Target, ribosomal silencing factor RsfS: MSNLSIKDLALLAADTADDKKAEAIDVLDVQGLTVIADYFVICSANSDKQVRAVARAIEDKLAAKGIEPQRMAGMNDAKWVLIDYADVIVHVFKKSEREYYDLERLWSDAEKILRQDEEKVEEN

Starting minibinder: MSFEEKLEKFRKMVRKVLEKGVSEQYLNILKIYAGIFIVKNGGSEEELKELLKEIEEIYEEFKNQ

Structure prediction before any mutation:
């Protein structure tokens, strides 16, 4: 049963990116700042292959919960992959592409939703 | 909300973004967002081309300030 809130969807995507060793992972609340989404998930990876792996892992994890993207762009080039989950938009950048470094500044008015990496290990 | 109302809000977002900084990176991000916006709202390829041109015009306006 897929009962994820929009925020929990964004956090799951971010956690999945982290599992794949993506870097600089941020979840931004952009409600009221744009009409295209409620949350952005932003992260980077060091190579085309890792960018594709991170994006694929997110897609697979959410598909396991019955959640499919509306669209996905940039997989062939793997410099900037965008995954559209309607109210959540995921951005996976190749670190050498400088657009990532400006995106956080661009949305500096957005609240960052804190992730707790230790939440996955707390059960132990 | 109508397509035109959403489009006007999108234009306002473009301007707010460029108020924070003018760079080719911001322009590229805004063009990607335009694609998402058009597809989500059932817009045509012609409407996308027009929106992209408009974003470039707004960008040049801020660049020249």
């Amino acid at each position: 049963m897929s009962n994820l809130s929009i925020k929990d969807l964004a956090l799951l995507a971010a956690d999945t990116a982290d599992d794949k060793k993506a870097e600089a992972i941020d979840v931004l609340d952009v409600q009221g700042l744009t009409v295209i989404a409620d949350y952005f998930v932003i992260c980077s990876a060091n190579s085309d292959k890792q960018v594709r792996a991170v994006a694929r892992a997110i897609e697979d994890k959410l598909a396991a919960k019955g959640i499919e993207p509306q669209r996905m762009a940039g997989m062939n080039d793997a410099k900037w992959v965008l995954i559209d989950y309607a109210d959540v938009i995921v951005h996976v950048f190749k670190k050498s592409e400088r657009e990532y470094y400006d995106l956080e500044r661009l949305w500096s008015d957005a609240e960052k939703i804190l992730r707790q990496d230790e939440e996955k290990v707390e059960e132990n | 909300m109508s397509f035109e109302e959403k489009l006007e809000k999108f234009r306002k977002m473009v301007r707010k973004v460029l108020e924070k900084g003018v760079s080719e990176q911001y322009l590229n991000i805004l063009k990607i967002y335009a694609g998402i916006f058009i597809v989500k709202n059932g817009g045509s390829e012609e409407e996308l081309k027009e929106l992209l041109k408009e974003i470039e015009e707004i960008y040049e306006e801020f660049k020249n300030q």

All structures and outcomes here are computed predictions, and none comes from a binding experiment.

## Variant 1

Q: The binder's Met13 rests on target Thr34 and Trp107, while its Tyr33 touches target Ile36, Phe40 and His91 and both packs against and hydrogen-bonds to Trp107. Is there any binding penalty from Met13Phe+Tyr33Glu?

A: Yes, a penalty is predicted, and the starting design stays as the working design. No reliable binding position emerges. Putting a charged glutamate into a largely hydrophobic site is a likely cause, though Phe13 may contribute.

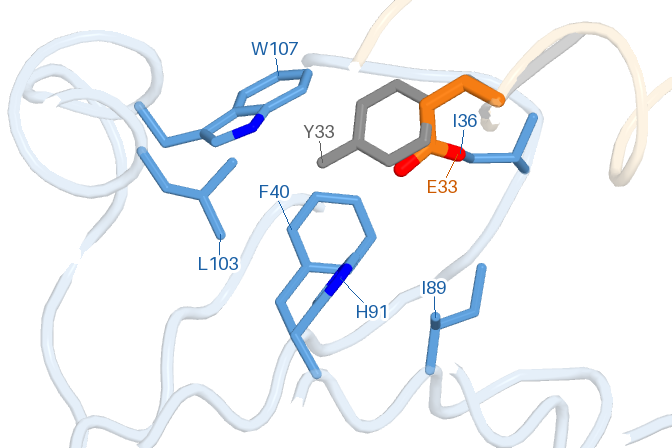
Tyr33Glu overlaid on the earlier pose near target Ile36, Phe40, His91 and Trp107, with the old side chain gray, the new one orange and target residues blue. Dashes in these pictures mark polar contacts in a single prediction; some don't hold up in repeat predictions, and the text doesn't count them.

## Variant 2

Q: On the binder's second helix, Asn28 has no lasting target contact and Ile32 leans on target Trp80. Where does Asn28Gln+Ile32Arg stand relative to the working design?

A: Ahead in predicted binding, so both replacements are kept. Gln28 hydrogen-bonds to target Tyr101. Arg32 lies against target Trp80 and Leu82 and hydrogen-bonds to the Trp80 backbone. Longer side chains seem to bring polar partners within reach, though the credit cannot be divided.

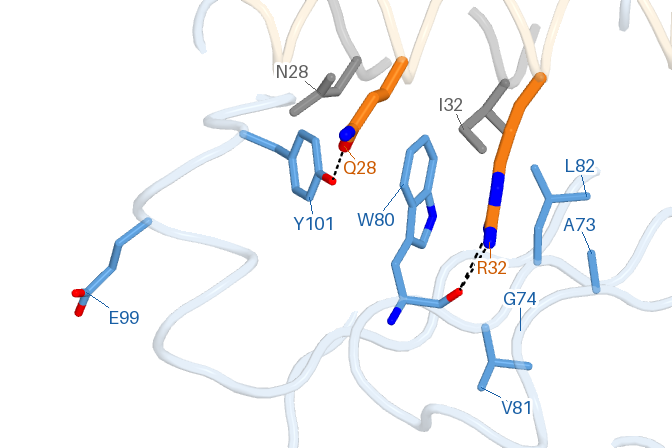
Asn28Gln+Ile32Arg beside target Trp80, Leu82 and Tyr101.

## Variant 3

Q: Binder Gln25 sits against target Tyr100 and Tyr101, hydrogen-bonding to the former, and Arg32 engages target Trp80 and Leu82. Should Gln25Met+Arg32Tyr be avoided?

A: Not necessarily; it is predicted to be about neutral, and the working design stands. Met25 shifts to target Phe93 and Glu99, and Tyr32 covers target Ala73, Trp80 and Leu82. The new packing may offset the hydrogen bonds lost at binder positions 25, 28 and 32.

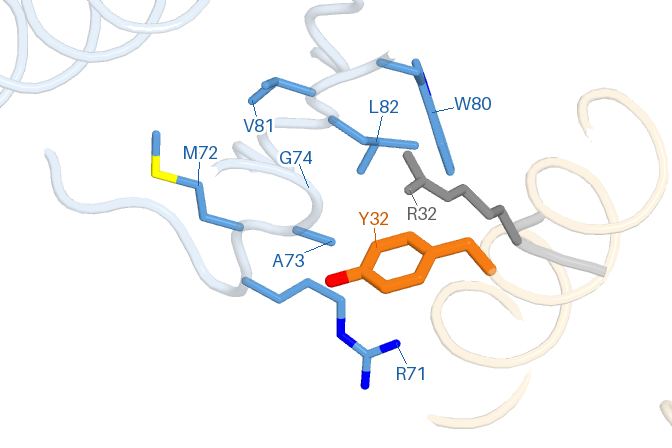
Arg32Tyr beside target Ala73, Trp80 and Leu82.

## Variant 4

Q: With binder Gln25 still against target Tyr100 and Tyr101, does Gln25Tyr alone carry a binding penalty?

A: No, it brings a predicted bonus and is kept. Tyr25 gives up the hydrogen bond to Tyr100 but packs against both target tyrosines, which probably favor a broad aromatic neighbor. Elsewhere, binder Arg32 reaches target Ala73, and Tyr33 gains a hydrogen bond to target His91.

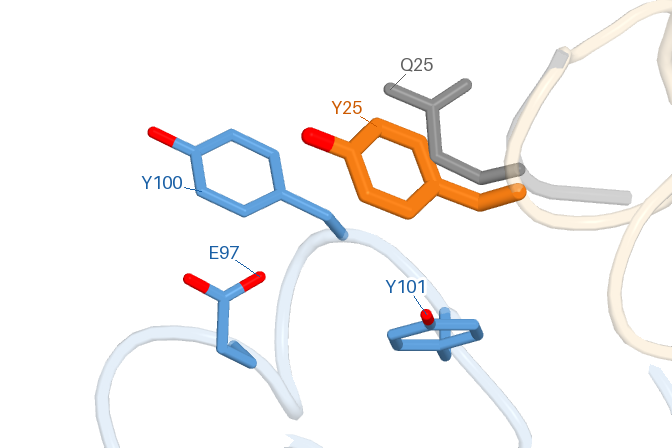
Gln25Tyr beside target Glu97, Tyr100 and Tyr101.

## Variant 5

Q: Binder Tyr26 only grazes target Tyr101, Asp102, Arg105 and Leu106, while Arg32 spans target Ala73, Trp80 and Leu82. How does Tyr26Arg+Arg32Ile compare with the working design?

A: It falls behind in predicted binding and is dropped. Arg26 forms a salt bridge with target Asp102, but Ile32 touches only Trp80 and loses the backbone hydrogen bond. The new charge pair apparently cannot make up for the lost contacts.

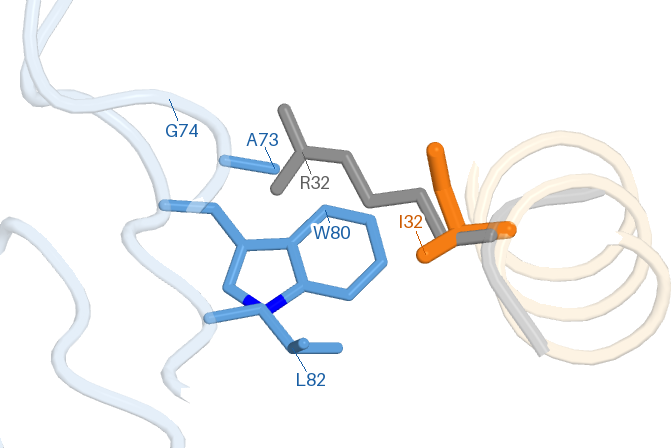
Arg32Ile beside target Ala73, Trp80 and Leu82.

## Variant 6

Q: The binder's Ile36 nestles among the target's Ile36, Leu82, Asp84 and Ile89. Should Ile36His be avoided?

A: Yes, predicted binding drops sharply, and it is discarded. The binder cannot be placed with confidence. A rigid, polar ring probably fits poorly in this mostly aliphatic pocket.

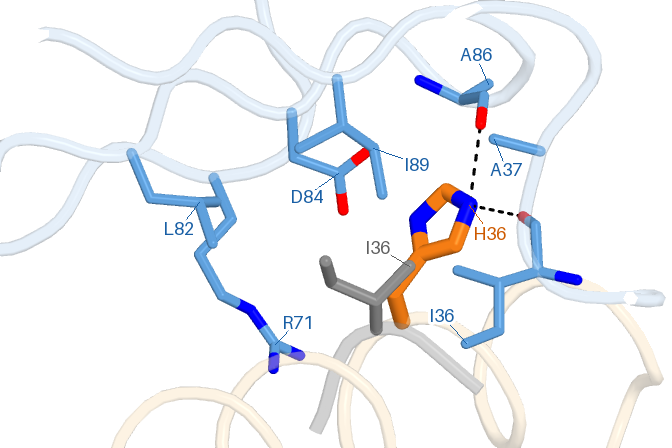
Binder Ile36His among target Ile36, Leu82, Asp84 and Ile89.

## Variant 7

Q: Binder Tyr33 touches target Ile36, Phe40 and Trp107 and hydrogen-bonds to His91. Binder Lys40 touches target Ile36, bonds to the Ala86 backbone and forms a salt bridge with Asp87. Any penalty from Tyr33Asn+Lys40Arg?

A: Yes, a large predicted one, so neither is kept. The modelled complex becomes unreliable. Arginine preserves the charge whereas asparagine removes an aromatic ring, making position 33 the likelier cause.

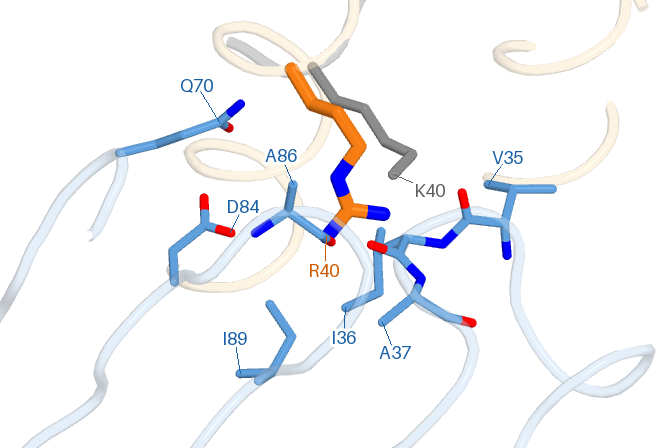
Lys40Arg overlaid on the earlier pose near target Ile36, Asp84 and Ala86.

## Variant 8

Q: Binder Lys6, on the first helix, brushes target Val35, and binder Gly35 hardly reaches target Arg71. Where does Lys6Arg+Gly35Val stand?

A: Ahead in predicted binding, and it becomes the working design. Arg6 remains peripheral, while the binder's new Val35 packs against target Arg71. Supplying a side chain where glycine had none plausibly explains the gain, though it is not tested alone.

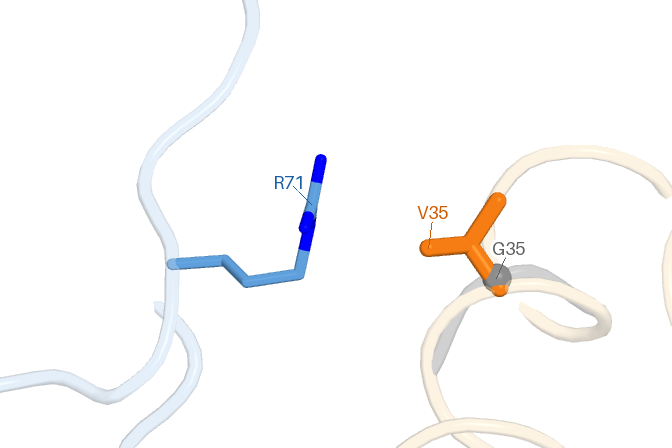
Gly35Val beside target Arg71.

## Variant 9

Q: Binder Tyr25 lies against target Tyr100 and Tyr101, and Gln28 hydrogen-bonds to that same Tyr101. Should Tyr25Gln+Gln28Ala be avoided?

A: Yes, predicted binding falls steeply, and both are rejected. Gln25 still touches the two tyrosines, but Ala28 scarcely reaches Tyr101. Losing the ring and the hydrogen bond together probably loosens the hold on this patch, despite contacts gained elsewhere.

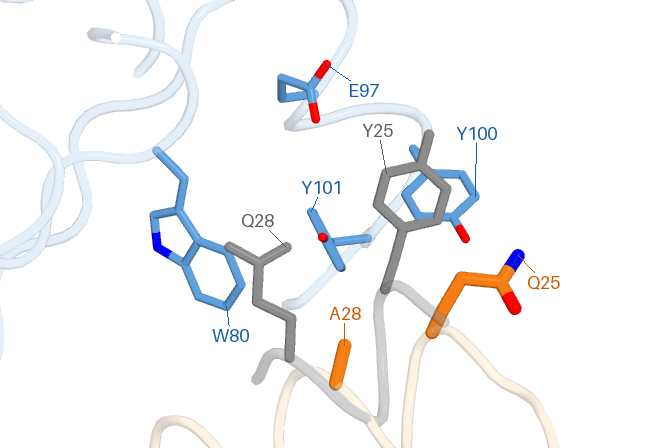
Tyr25Gln+Gln28Ala near target Trp80, Tyr100 and Tyr101.

## Variant 10

Q: Glu56 and Phe62, on the binder's third helix, make no consistent contact with the target. Is there a penalty from Glu56Asp+Phe62Leu?

A: Yes, a heavy one is predicted, and the working design stays. Neither new residue engages the target, yet binder Val35, Ile36 and Lys40 lose packing contacts. The contacts do not reveal why; the binder's own fold may be disturbed.

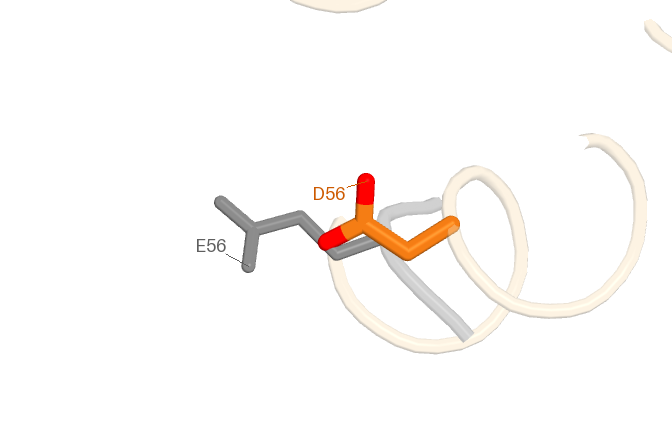
Glu56Asp, with no target residue close enough to draw.

## Variant 11

Q: Binder Arg32 covers target Ala73, Trp80 and Leu82 and hydrogen-bonds to the Trp80 backbone. Where does Arg32Gly stand against the working design?

A: Far behind in predicted binding, so arginine stays. Gly32 holds no steady contact, and binder Ile29, Ile36 and Lys40 lose some packing too. Glycine likely leaves the Trp80 patch uncovered and may also weaken the helix.

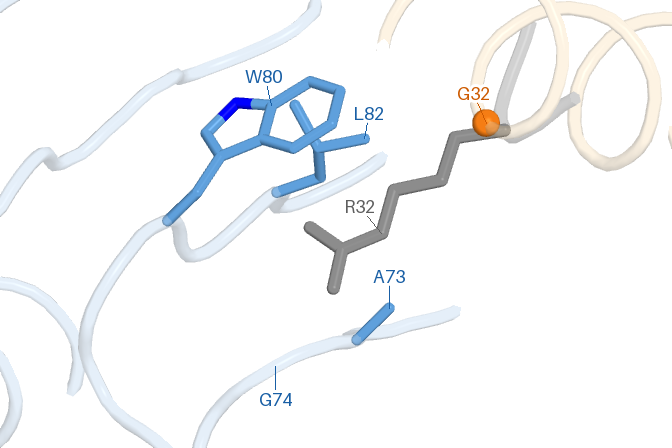
Arg32Gly beside target Ala73, Trp80 and Leu82.

## Variant 12

Q: Binder Val35 rests on target Arg71, while Lys40 engages target Ile36, Ala86 and Asp87. Should Val35Glu+Lys40Met be avoided?

A: Yes, predicted binding drops greatly, and the pair is discarded. No trustworthy pose results. Methionine cannot form lysine's salt bridge, and a glutamate near Arg71 apparently offers no rescue, though either replacement could be responsible.

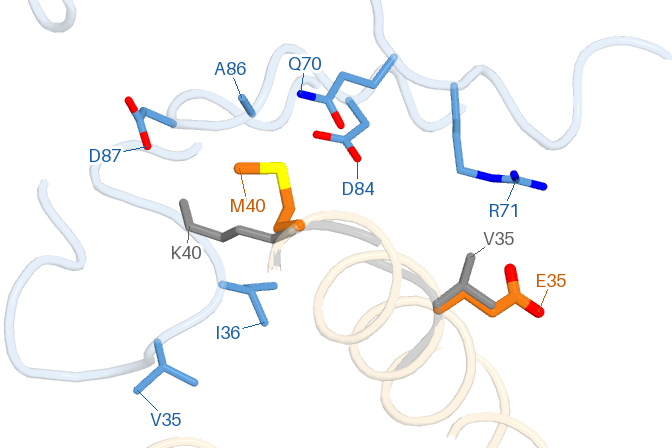
Val35Glu+Lys40Met overlaid on the earlier pose near target Arg71, Ala86 and Asp87.

## Variant 13

Q: Binder Met13 lies on target Thr34 and Trp107, and binder Val35 on target Arg71. Any penalty from Met13Asn+Val35Tyr?

A: Yes, a large one is predicted, and neither is kept. The binder's placement becomes uncertain. Short, polar asparagine may cover Trp107 poorly, or tyrosine may be too bulky beside Arg71.

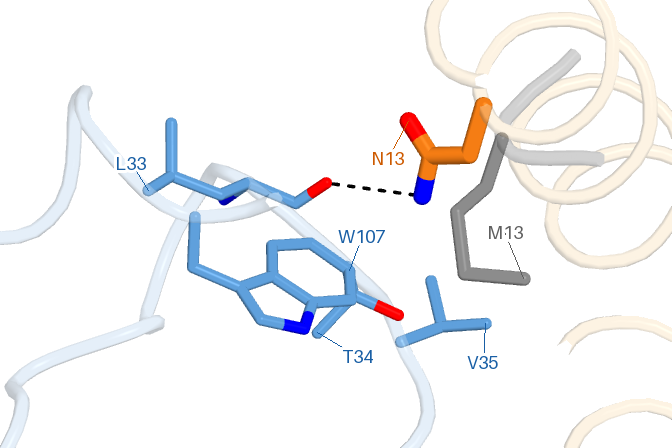
Met13Asn near target Thr34 and Trp107.

## Variant 14

Q: Binder Lys9 touches target Val35, and binder Ile36 sits among target Ile36, Leu82, Asp84 and Ile89. How does Lys9Gln+Ile36Val compare with the working design?

A: It moves ahead in predicted binding, and both are carried forward. Each new residue keeps the same partners, while target Leu82 now meets binder Tyr33 instead of Arg32. The smaller valine may let the helix settle more snugly, but the contacts do not clearly explain the gain.

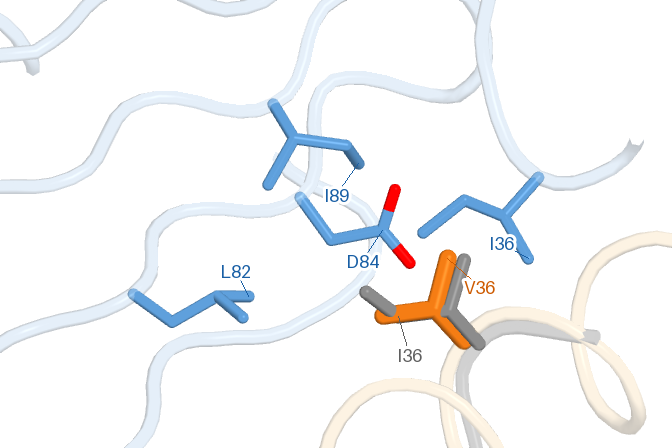
Binder Ile36Val among target Ile36, Leu82, Asp84 and Ile89.

## Variant 15

Q: Binder Gln9 leans on target Val35, and the binder's own Val35 on target Arg71. Should Gln9Ile+Val35Gln be avoided?

A: Yes, predicted binding is far weaker, and the working design stands. No dependable pose is found. Glutamine, like glutamate and tyrosine, may suit position 35 less than compact valine, but each comes with a second replacement that could be at fault.

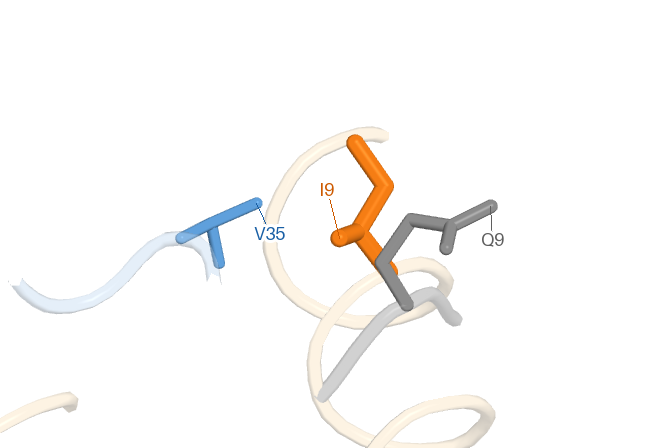
Gln9Ile beside target Val35.

## Variant 16

Q: Binder Arg32 engages target Ala73 and Trp80, while Tyr33 packs among target Ile36, Phe40, Leu82 and Trp107 and hydrogen-bonds to His91. Is there a penalty from Arg32Ile+Tyr33Leu?

A: Yes, a severe predicted one, so both are dropped. The complex cannot be modelled confidently. Earlier designs with Ile32 keep a defined pose, which points toward Leu33: hydrophobicity without tyrosine's ring and hydroxyl may not suffice.

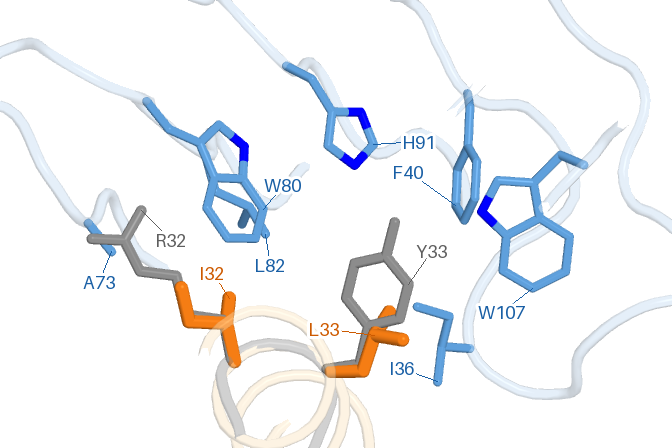
Arg32Ile+Tyr33Leu overlaid on the earlier pose near target Phe40, Trp80, His91 and Trp107.

## What the predictions favor

The best design is variant 14, with a confidently modelled interface and far better predicted binding than the start. It carries Lys6Arg+Lys9Gln+Gln25Tyr+Asn28Gln+Ile32Arg+Gly35Val+Ile36Val.

Final sequence: MSFEERLEQFRKMVRKVLEKGVSEYYLQILKRYAVVFIVKNGGSEEELKELLKEIEEIYEEFKNQ

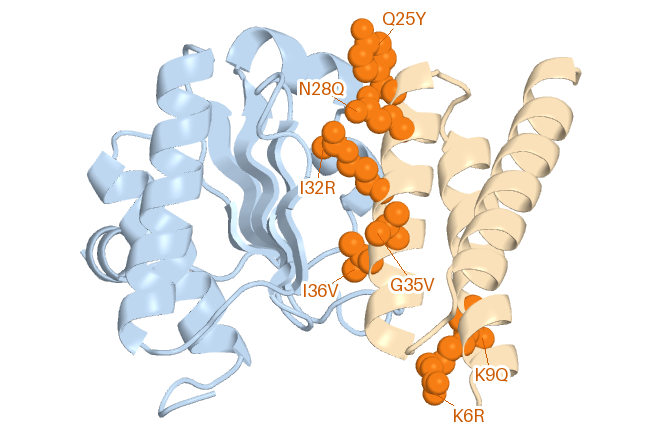
The final complex, with the target pale blue, the binder pale orange and side chains that differ from the start as orange spheres.

The binder's second helix carries most of the interface. At its center, the predictions favor Tyr33 among target Ile36, Phe40, His91 and Trp107, and a branched aliphatic residue at binder position 36, against target Leu82 and Ile89. Position 32 needs a large side chain over target Trp80: arginine is favored, and tyrosine appears tolerable.

At one end of this helix, the target's Tyr100 and Tyr101 favor an aromatic residue at position 25, with Gln28 supplying a hydrogen bond. At the other, compact binder Val35 meets target Arg71, and positively charged Lys40 pairs with target Asp87. Binder Phe10, Met13, Val17 and Phe37 add hydrophobic cover across target Val35, Ile36, Leu106 and Trp107.

The predictions argue most directly against glycine at binder position 32 and histidine at 36. Paired replacements also caution against giving up Tyr33, Met13 or Lys40, placing larger polar residues at position 35, and assuming that the third helix can be altered freely because it lies away from the target.